The target is a Pasteurellaceae protein containing a HicB-like antitoxin domain, of the kind found in toxin-antitoxin systems. Its site combines hydrophobic strand residues with part of a helix, a loop and both ends of the chain shown.

Target sequence: MRYYPATLEQVEENGKPYYIGTLQFSDNSNAIVQADTGSEAITELESALIGAVEFAFKDDDPFPEPTSPKKGDILVLMPTLVEAKVLIHNERIKRKLSKTELGKLAGFTPAEMQRLLNPWYKSGIDKLDKLSQALNQMLKLALK

The starting binder is a 112-residue nanobody: EVQLVESGGGLVQAGGSLRLSCVASGITVEISMLAWYRQPPGNERDWVATIHLDDLLYADSVKGRFTVSRDNAKNTLYLQMNSLEPEDTATYYCWDQKNVIWGQGTLVTVSS

Numbering runs sequentially along each chain, without an antibody scheme. Every structure and outcome here is a computed prediction, untested by experiment.

At the start, binder M33, W47 and T50 gather around target L75, while CDR2 meets target M1, Y3 and K144. CDR3 reaches the target helix at G38, S39 and I42, and the framework lies along the target loop from P69 to D73. Mutations are always in the binder, and each design is built on and compared with the best so far, the working design.

Q: Binder L57 rests against target Y3, W95 grazes target I42 and I74, and N99 grazes target S39. Quick sanity check on L57P/W95M/N99S: gain, loss, or wash?

A: A large predicted loss, with no reliable placement on the target. Proline may distort the backbone at the end of CDR2, though the other mutations could share the blame.

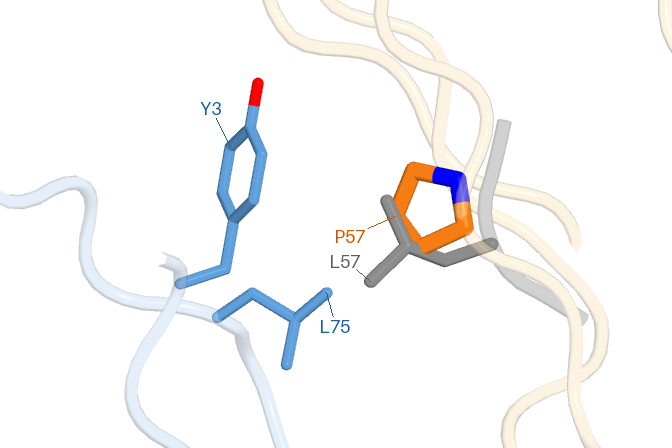
L57P near target Y3 and L75, with the old side chain gray, the new one orange and target residues blue. These views use one predicted model apiece and draw its polar contacts as dashes; some don't hold up in repeat predictions, and the text doesn't count them.

Q: Binder H52 both packs against and hydrogen-bonds to target Y3, L53 touches target M1 and K144, and W95 makes only glancing contact. Is H52I/L53Q/W95F likely to strengthen binding?

A: No, it is predicted to weaken it greatly, and no convincing complex emerges. Isoleucine's side chain cannot replace histidine's hydrogen bond and offers no ring either, which may contribute.

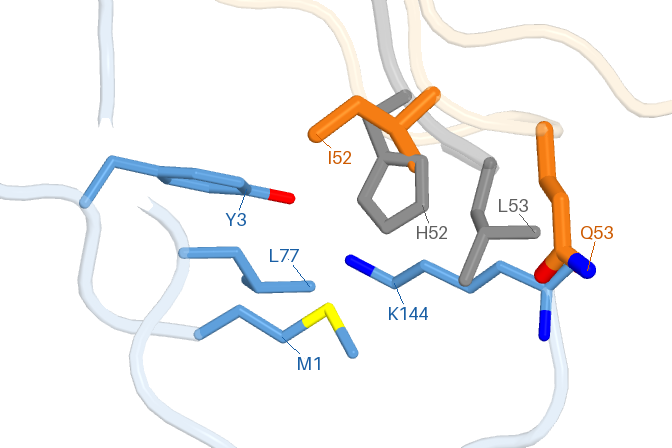
H52I and L53Q beside target M1, Y3, L77 and K144.

Q: Binder L53 contacts target M1 and K144, L57 contacts target Y3, and the K98 backbone hydrogen-bonds to target S39. What does L53K/L57K/K98G do to affinity?

A: It sharply lowers predicted affinity, leaving the binding geometry unresolved. Lysines put positive charge near target K144 and remove leucine packing, while glycine may loosen CDR3.

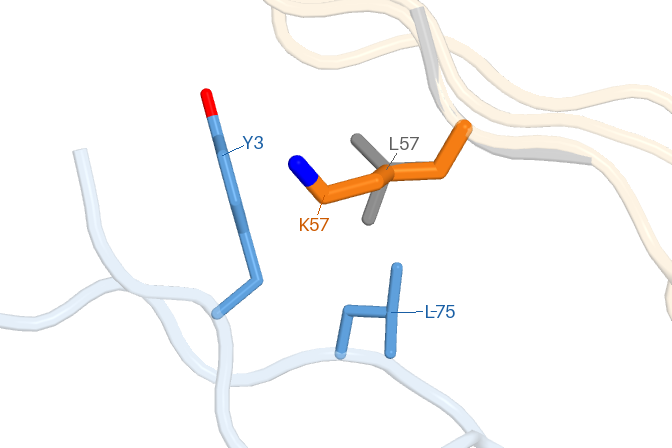
L57K laid onto the earlier design's pose, with target Y3 and L75.

Q: Binder H52 and L57 both lean on target Y3, and V100 lies against target G38 and S39. Is H52F/L57A/V100T a gain, a loss, or a wash?

A: A heavy loss in the model, without a dependable pose. Phenylalanine keeps a ring but has no polar group, alanine shortens the reach, and threonine is less hydrophobic than valine. Any of these could matter.

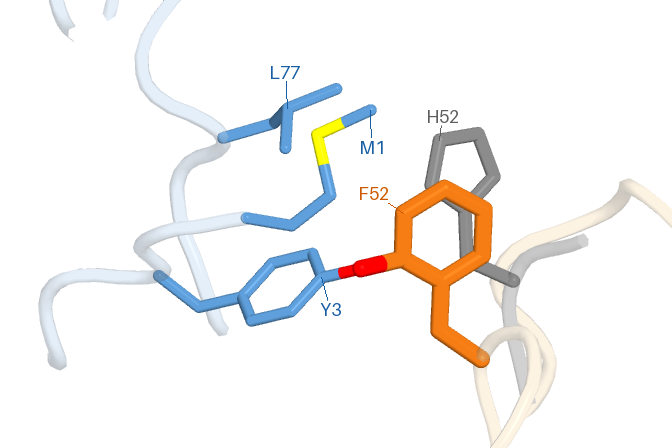
H52F among target M1, Y3 and L77.

Q: Binder M33 touches target Y3 and L75, and H52 hydrogen-bonds to that same tyrosine. Is M33W/H52N likely to tighten binding?

A: No, it probably weakens it, and the modelled placement is uncertain. Tryptophan may be too bulky for the space that flexible methionine fills, and asparagine gives up a ring.

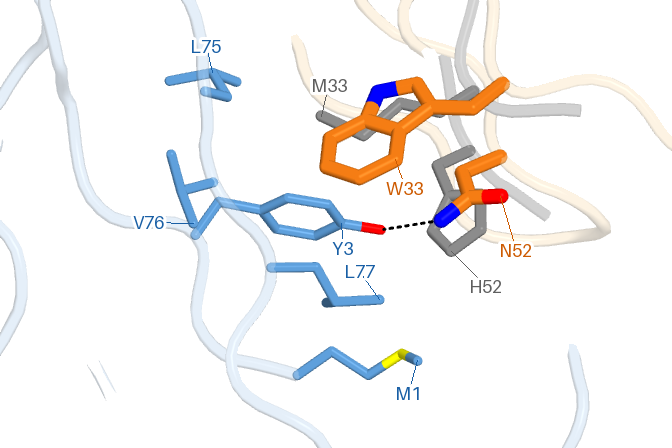
M33W and H52N with target M1, Y3, L75, V76 and L77.

Q: Binder M33 contacts target Y3 and L75, L53 the target's chain ends, and V100 its helix. What does M33V/L53R/V100P do to affinity?

A: Predicted affinity falls steeply, and no contacts can be trusted. Valine may lack methionine's reach, arginine may repel target K144, and proline may bend CDR3. The starting nanobody remains the working design.

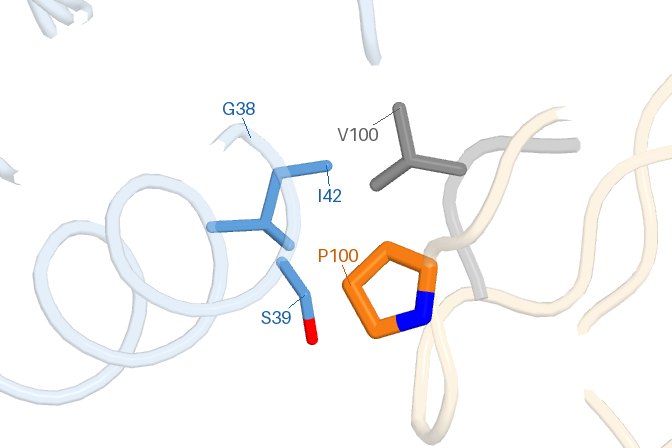
V100P beside target G38, S39 and I42.

Q: Binder H52 hydrogen-bonds to target Y3, D54 rests against target K144, and the K98 backbone bonds to target S39. Quick check on H52Y/D54S/K98P: gain, loss, or wash?

A: A predicted gain, and this becomes the working design. Y52 trades the contacts with target Y3 for packing against target L77, S54 hydrogen-bonds to the backbone of target K144, and P98 keeps the bond to target S39. The larger ring plausibly suits the leucine, and the small hydroxyl the target's backbone, but no mutation can be credited alone.

Elsewhere, binder R45 gains a backbone hydrogen bond with target G72, and W95 settles against target I74. Binder D55 replaces L53 against target M1 but loses its salt bridge to target K144, and V100 loses contact with target S39.

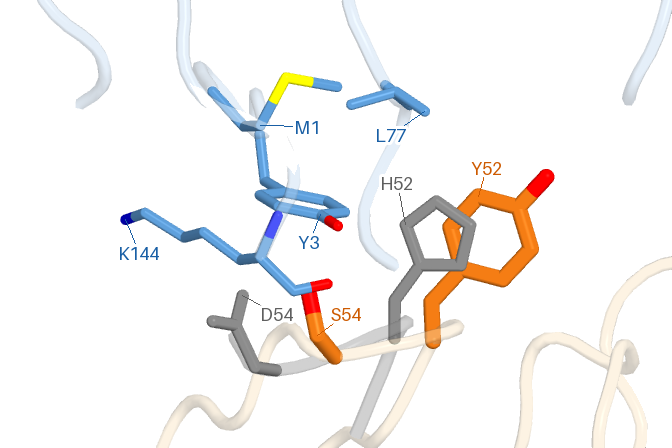
H52Y and D54S with target M1, Y3, L77 and K144.

Q: Binder S54 now bonds to target K144, N99 skims target S39, and V100 touches target L8 and G38. Is S54G/N99D/V100I likely to strengthen binding?

A: No, much weaker binding is predicted, with no settled pose. Glycine removes the bonding hydroxyl, and the added charge and bulk in CDR3 may fit poorly beside the helix.

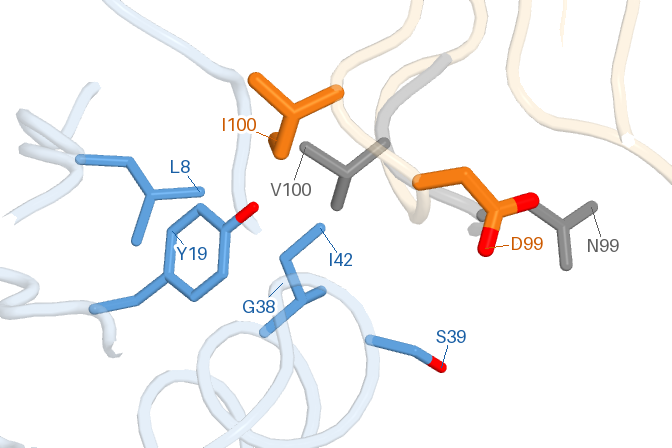
V100I and N99D near target L8, Y19, G38, S39 and I42.

Q: Binder L53 has no lasting contact now, L57 lies against target Y3, and N99 just brushes target S39. What does L53Q/L57E/N99G do to affinity?

A: It lowers computed affinity greatly, and the binder cannot be placed reliably. One suspect is glutamate, which puts a charge where leucine covered an aromatic ring.

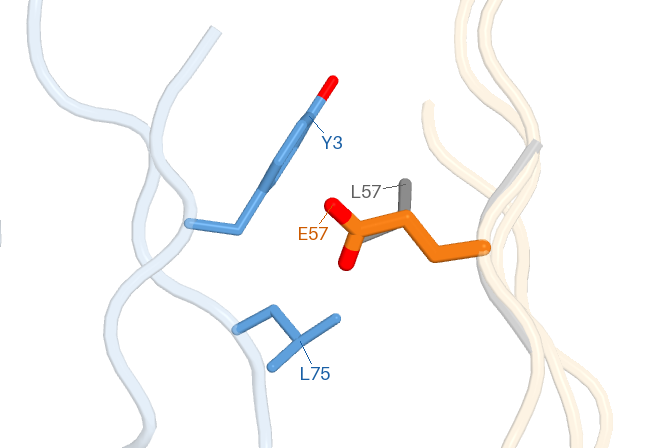
L57E superimposed on the earlier design's pose, with target Y3 and L75.

Q: Binder D55 touches target M1 and hydrogen-bonds to target Y3, which L57 also contacts, while P98 bonds to target S39. Is D55S/L57R/P98L a gain, a loss, or a wash?

A: A large predicted loss, with the new contacts unresolved. Changing both of these partners of target Y3 at once probably undermines that part of the interface.

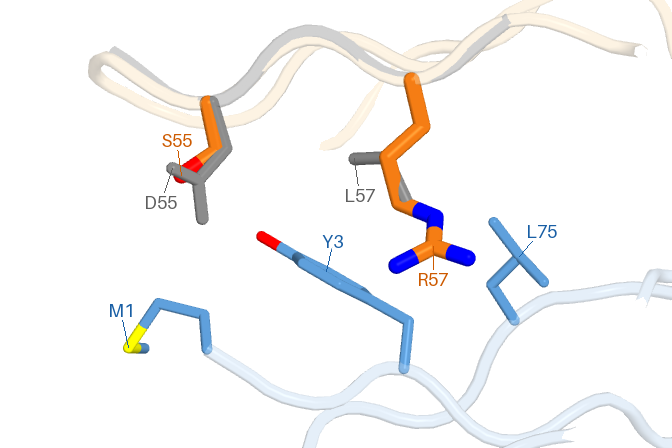
D55S and L57R laid onto the earlier design's pose, with target M1, Y3 and L75.

Q: Binder M33 meets target Y3 and L75, Y52 meets target L77, and P98 bonds to target S39. Is M33I/Y52H/P98E likely to improve binding?

A: No, it is expected to weaken it severely, and no trustworthy complex appears. Histidine may give up the contact with target L77, and branched isoleucine may fit less well than methionine.

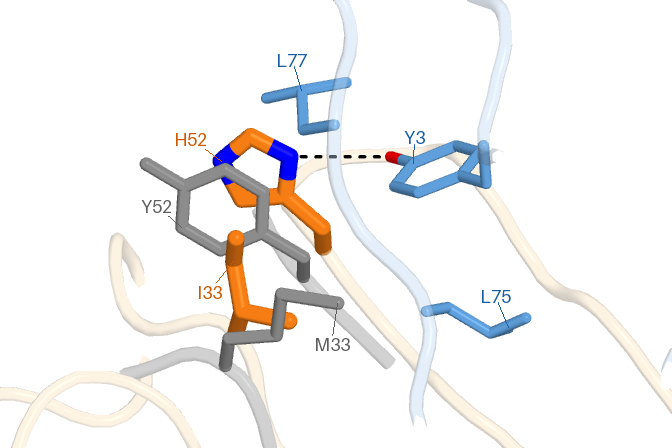
Y52H and M33I beside target Y3, L75 and L77.

Q: In CDR2, Y52, S54 and L57 engage target L77, K144 and Y3, respectively. What does Y52M/S54D/L57G do to affinity?

A: It drives predicted affinity far down and leaves the pose in doubt. Losing a ring, a serine hydroxyl and a leucine side chain together probably strips away much of this loop's fit.

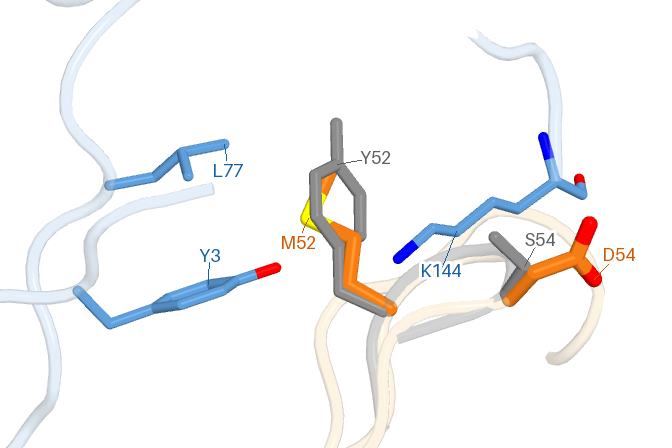
Y52M and S54D placed on the earlier design's pose, with target Y3, L77 and K144.

Q: Binder S32 has no regular partner, Q97 lies against target I42 and hydrogen-bonds to the backbone of target L75, and P98 bonds to target S39. Quick check on S32A/Q97G/P98K: gain, loss, or wash?

A: A large computed loss, without a clear binding mode. The starting nanobody docks with lysine at 98, so suspicion falls more on glycine, which can fill neither of glutamine's roles.

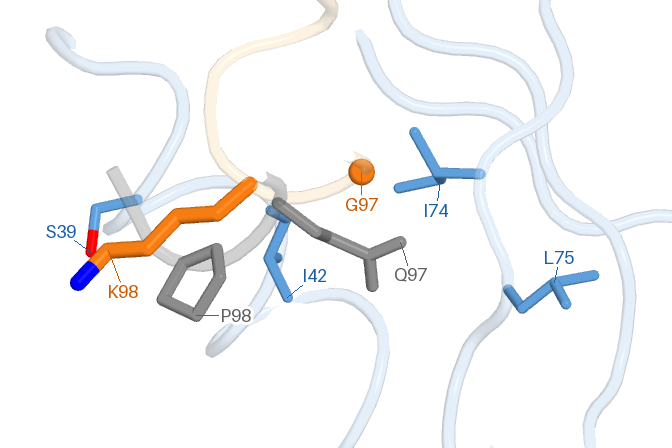
P98K and Q97G near target S39, I42, I74 and L75.

Q: Binder T50 touches target L75, S54 bonds to target K144, and Q97 spans target I42 and L75. Is T50V/S54D/Q97M likely to strengthen binding?

A: No, the prediction is far weaker binding and no secure placement. Each mutation removes a side-chain hydrogen-bond donor, and extra hydrophobicity may not compensate where the partner is target backbone.

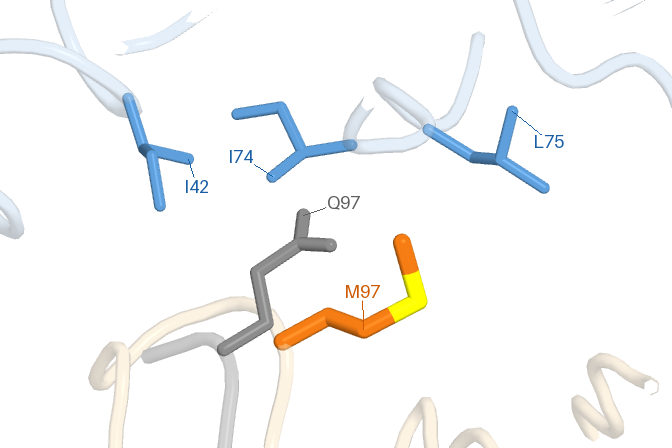
Q97M with target I42, I74 and L75.

Q: Binder Y52 rests on target L77, while S54 and P98 hydrogen-bond to target K144 and S39. What does Y52H/S54Y/P98E do to affinity?

A: It lowers predicted affinity. H52 leaves target L77 and returns to packing and hydrogen bonding with target Y3. Y54 touches target K144 without the backbone bond, and E98 only grazes target S39. The recovered contacts apparently do not repay those lost.

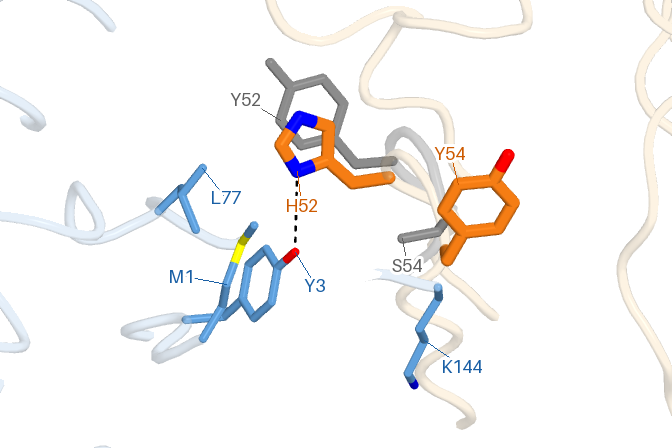
Y52H and S54Y beside target M1, Y3, L77 and K144.

Q: Binder L34 and L56 make no consistent contact with the target, and the P98 backbone bonds to target S39. Is L34T/L56I/P98E a gain, a loss, or a wash?

A: A predicted gain, so all three mutations join the working design. T34 and I56 still lack steady partners, E98 keeps the backbone bond, and D55 loses contact with target M1. These contacts do not explain the gain. Notice that P98E also appears in two losing designs, so a group's outcome cannot be assigned to each member.

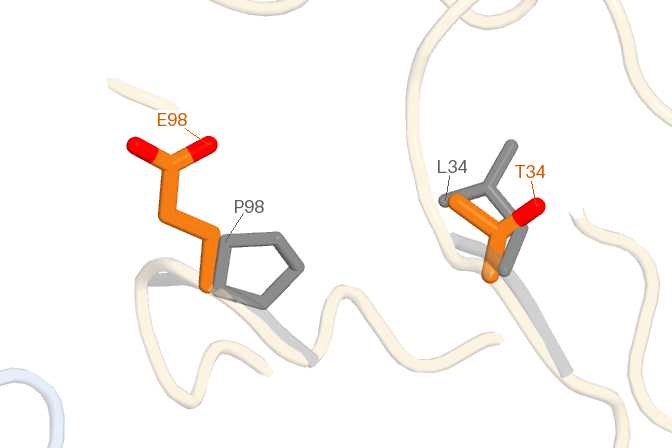
P98E and L34T, with no target residue close enough to draw.

Q: Neither V29 nor I31, both in CDR1, has a lasting target contact. What does V29I/I31N do to affinity?

A: It raises predicted affinity, and both mutations are kept. Neither new residue engages the target steadily. Elsewhere, target K71 gains a salt bridge with binder E44 and a backbone hydrogen bond with binder W47, while losing its packing with binder D46. Binder V100 leaves target L8 and regains target S39. A subtle change in how the nanobody sits may be responsible.

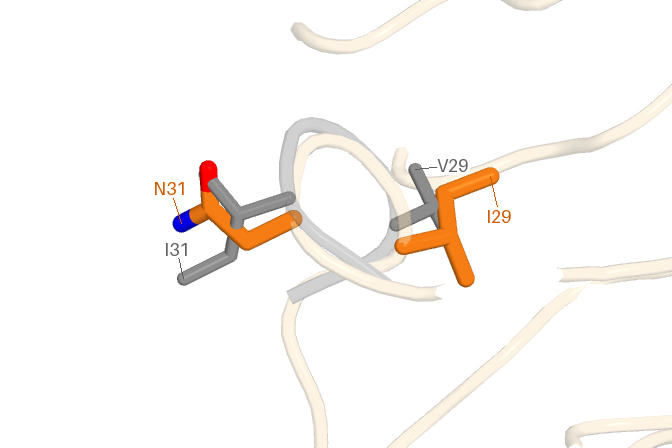
V29I and I31N, with no target residue near enough to show.

This working design is the best overall, carrying V29I/I31N/L34T/H52Y/D54S/L56I/K98E. It is predicted to be far better than the start, and its interface is modelled with confidence.

Final sequence: EVQLVESGGGLVQAGGSLRLSCVASGITIENSMTAWYRQPPGNERDWVATIYLSDILYADSVKGRFTVSRDNAKNTLYLQMNSLEPEDTATYYCWDQENVIWGQGTLVTVSS

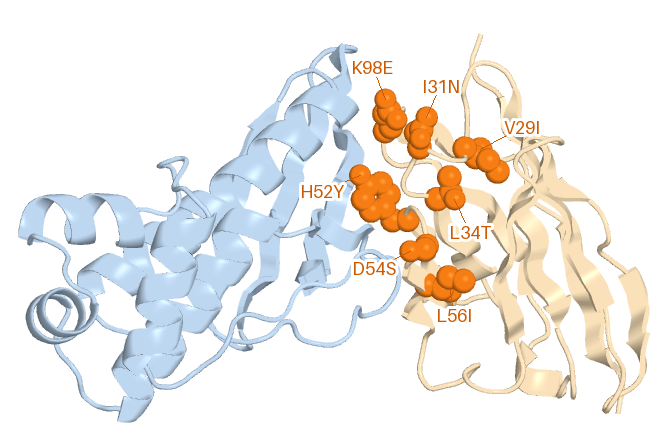
The whole final complex, with the target pale blue, the binder pale orange and side chains that differ from the start as orange spheres.

So what does this target want? The predictions favor close packing over its strands: flexible methionine at binder 33 against target Y3 and L75, binder W47 and T50 around that same leucine, tyrosine at 52 against target L77, leucine at 57 against target Y3, and tryptophan at 95 against target I74. Binder V100 supplies a compact hydrophobic side chain for the helix.

They also favor well-placed polar groups. Binder S54, Q97 and Y37 hydrogen-bond to the target backbone at K144, L75 and D73, and binder D55 bonds to target Y3. Framework E44 pairs with the charge of target K71, while the backbones of binder R45 and W47 hold that loop. Binder 98 accepts quite different side chains, and positions outside the interface are worth varying.

The predictions disfavor designs that replace binder M33 or V100, put charge, proline or a small residue at 57, or remove the hydrogen-bonding side chains at 54, 55 and 97. Because those mutations always come with others, each warning is an inference from the combinations tried.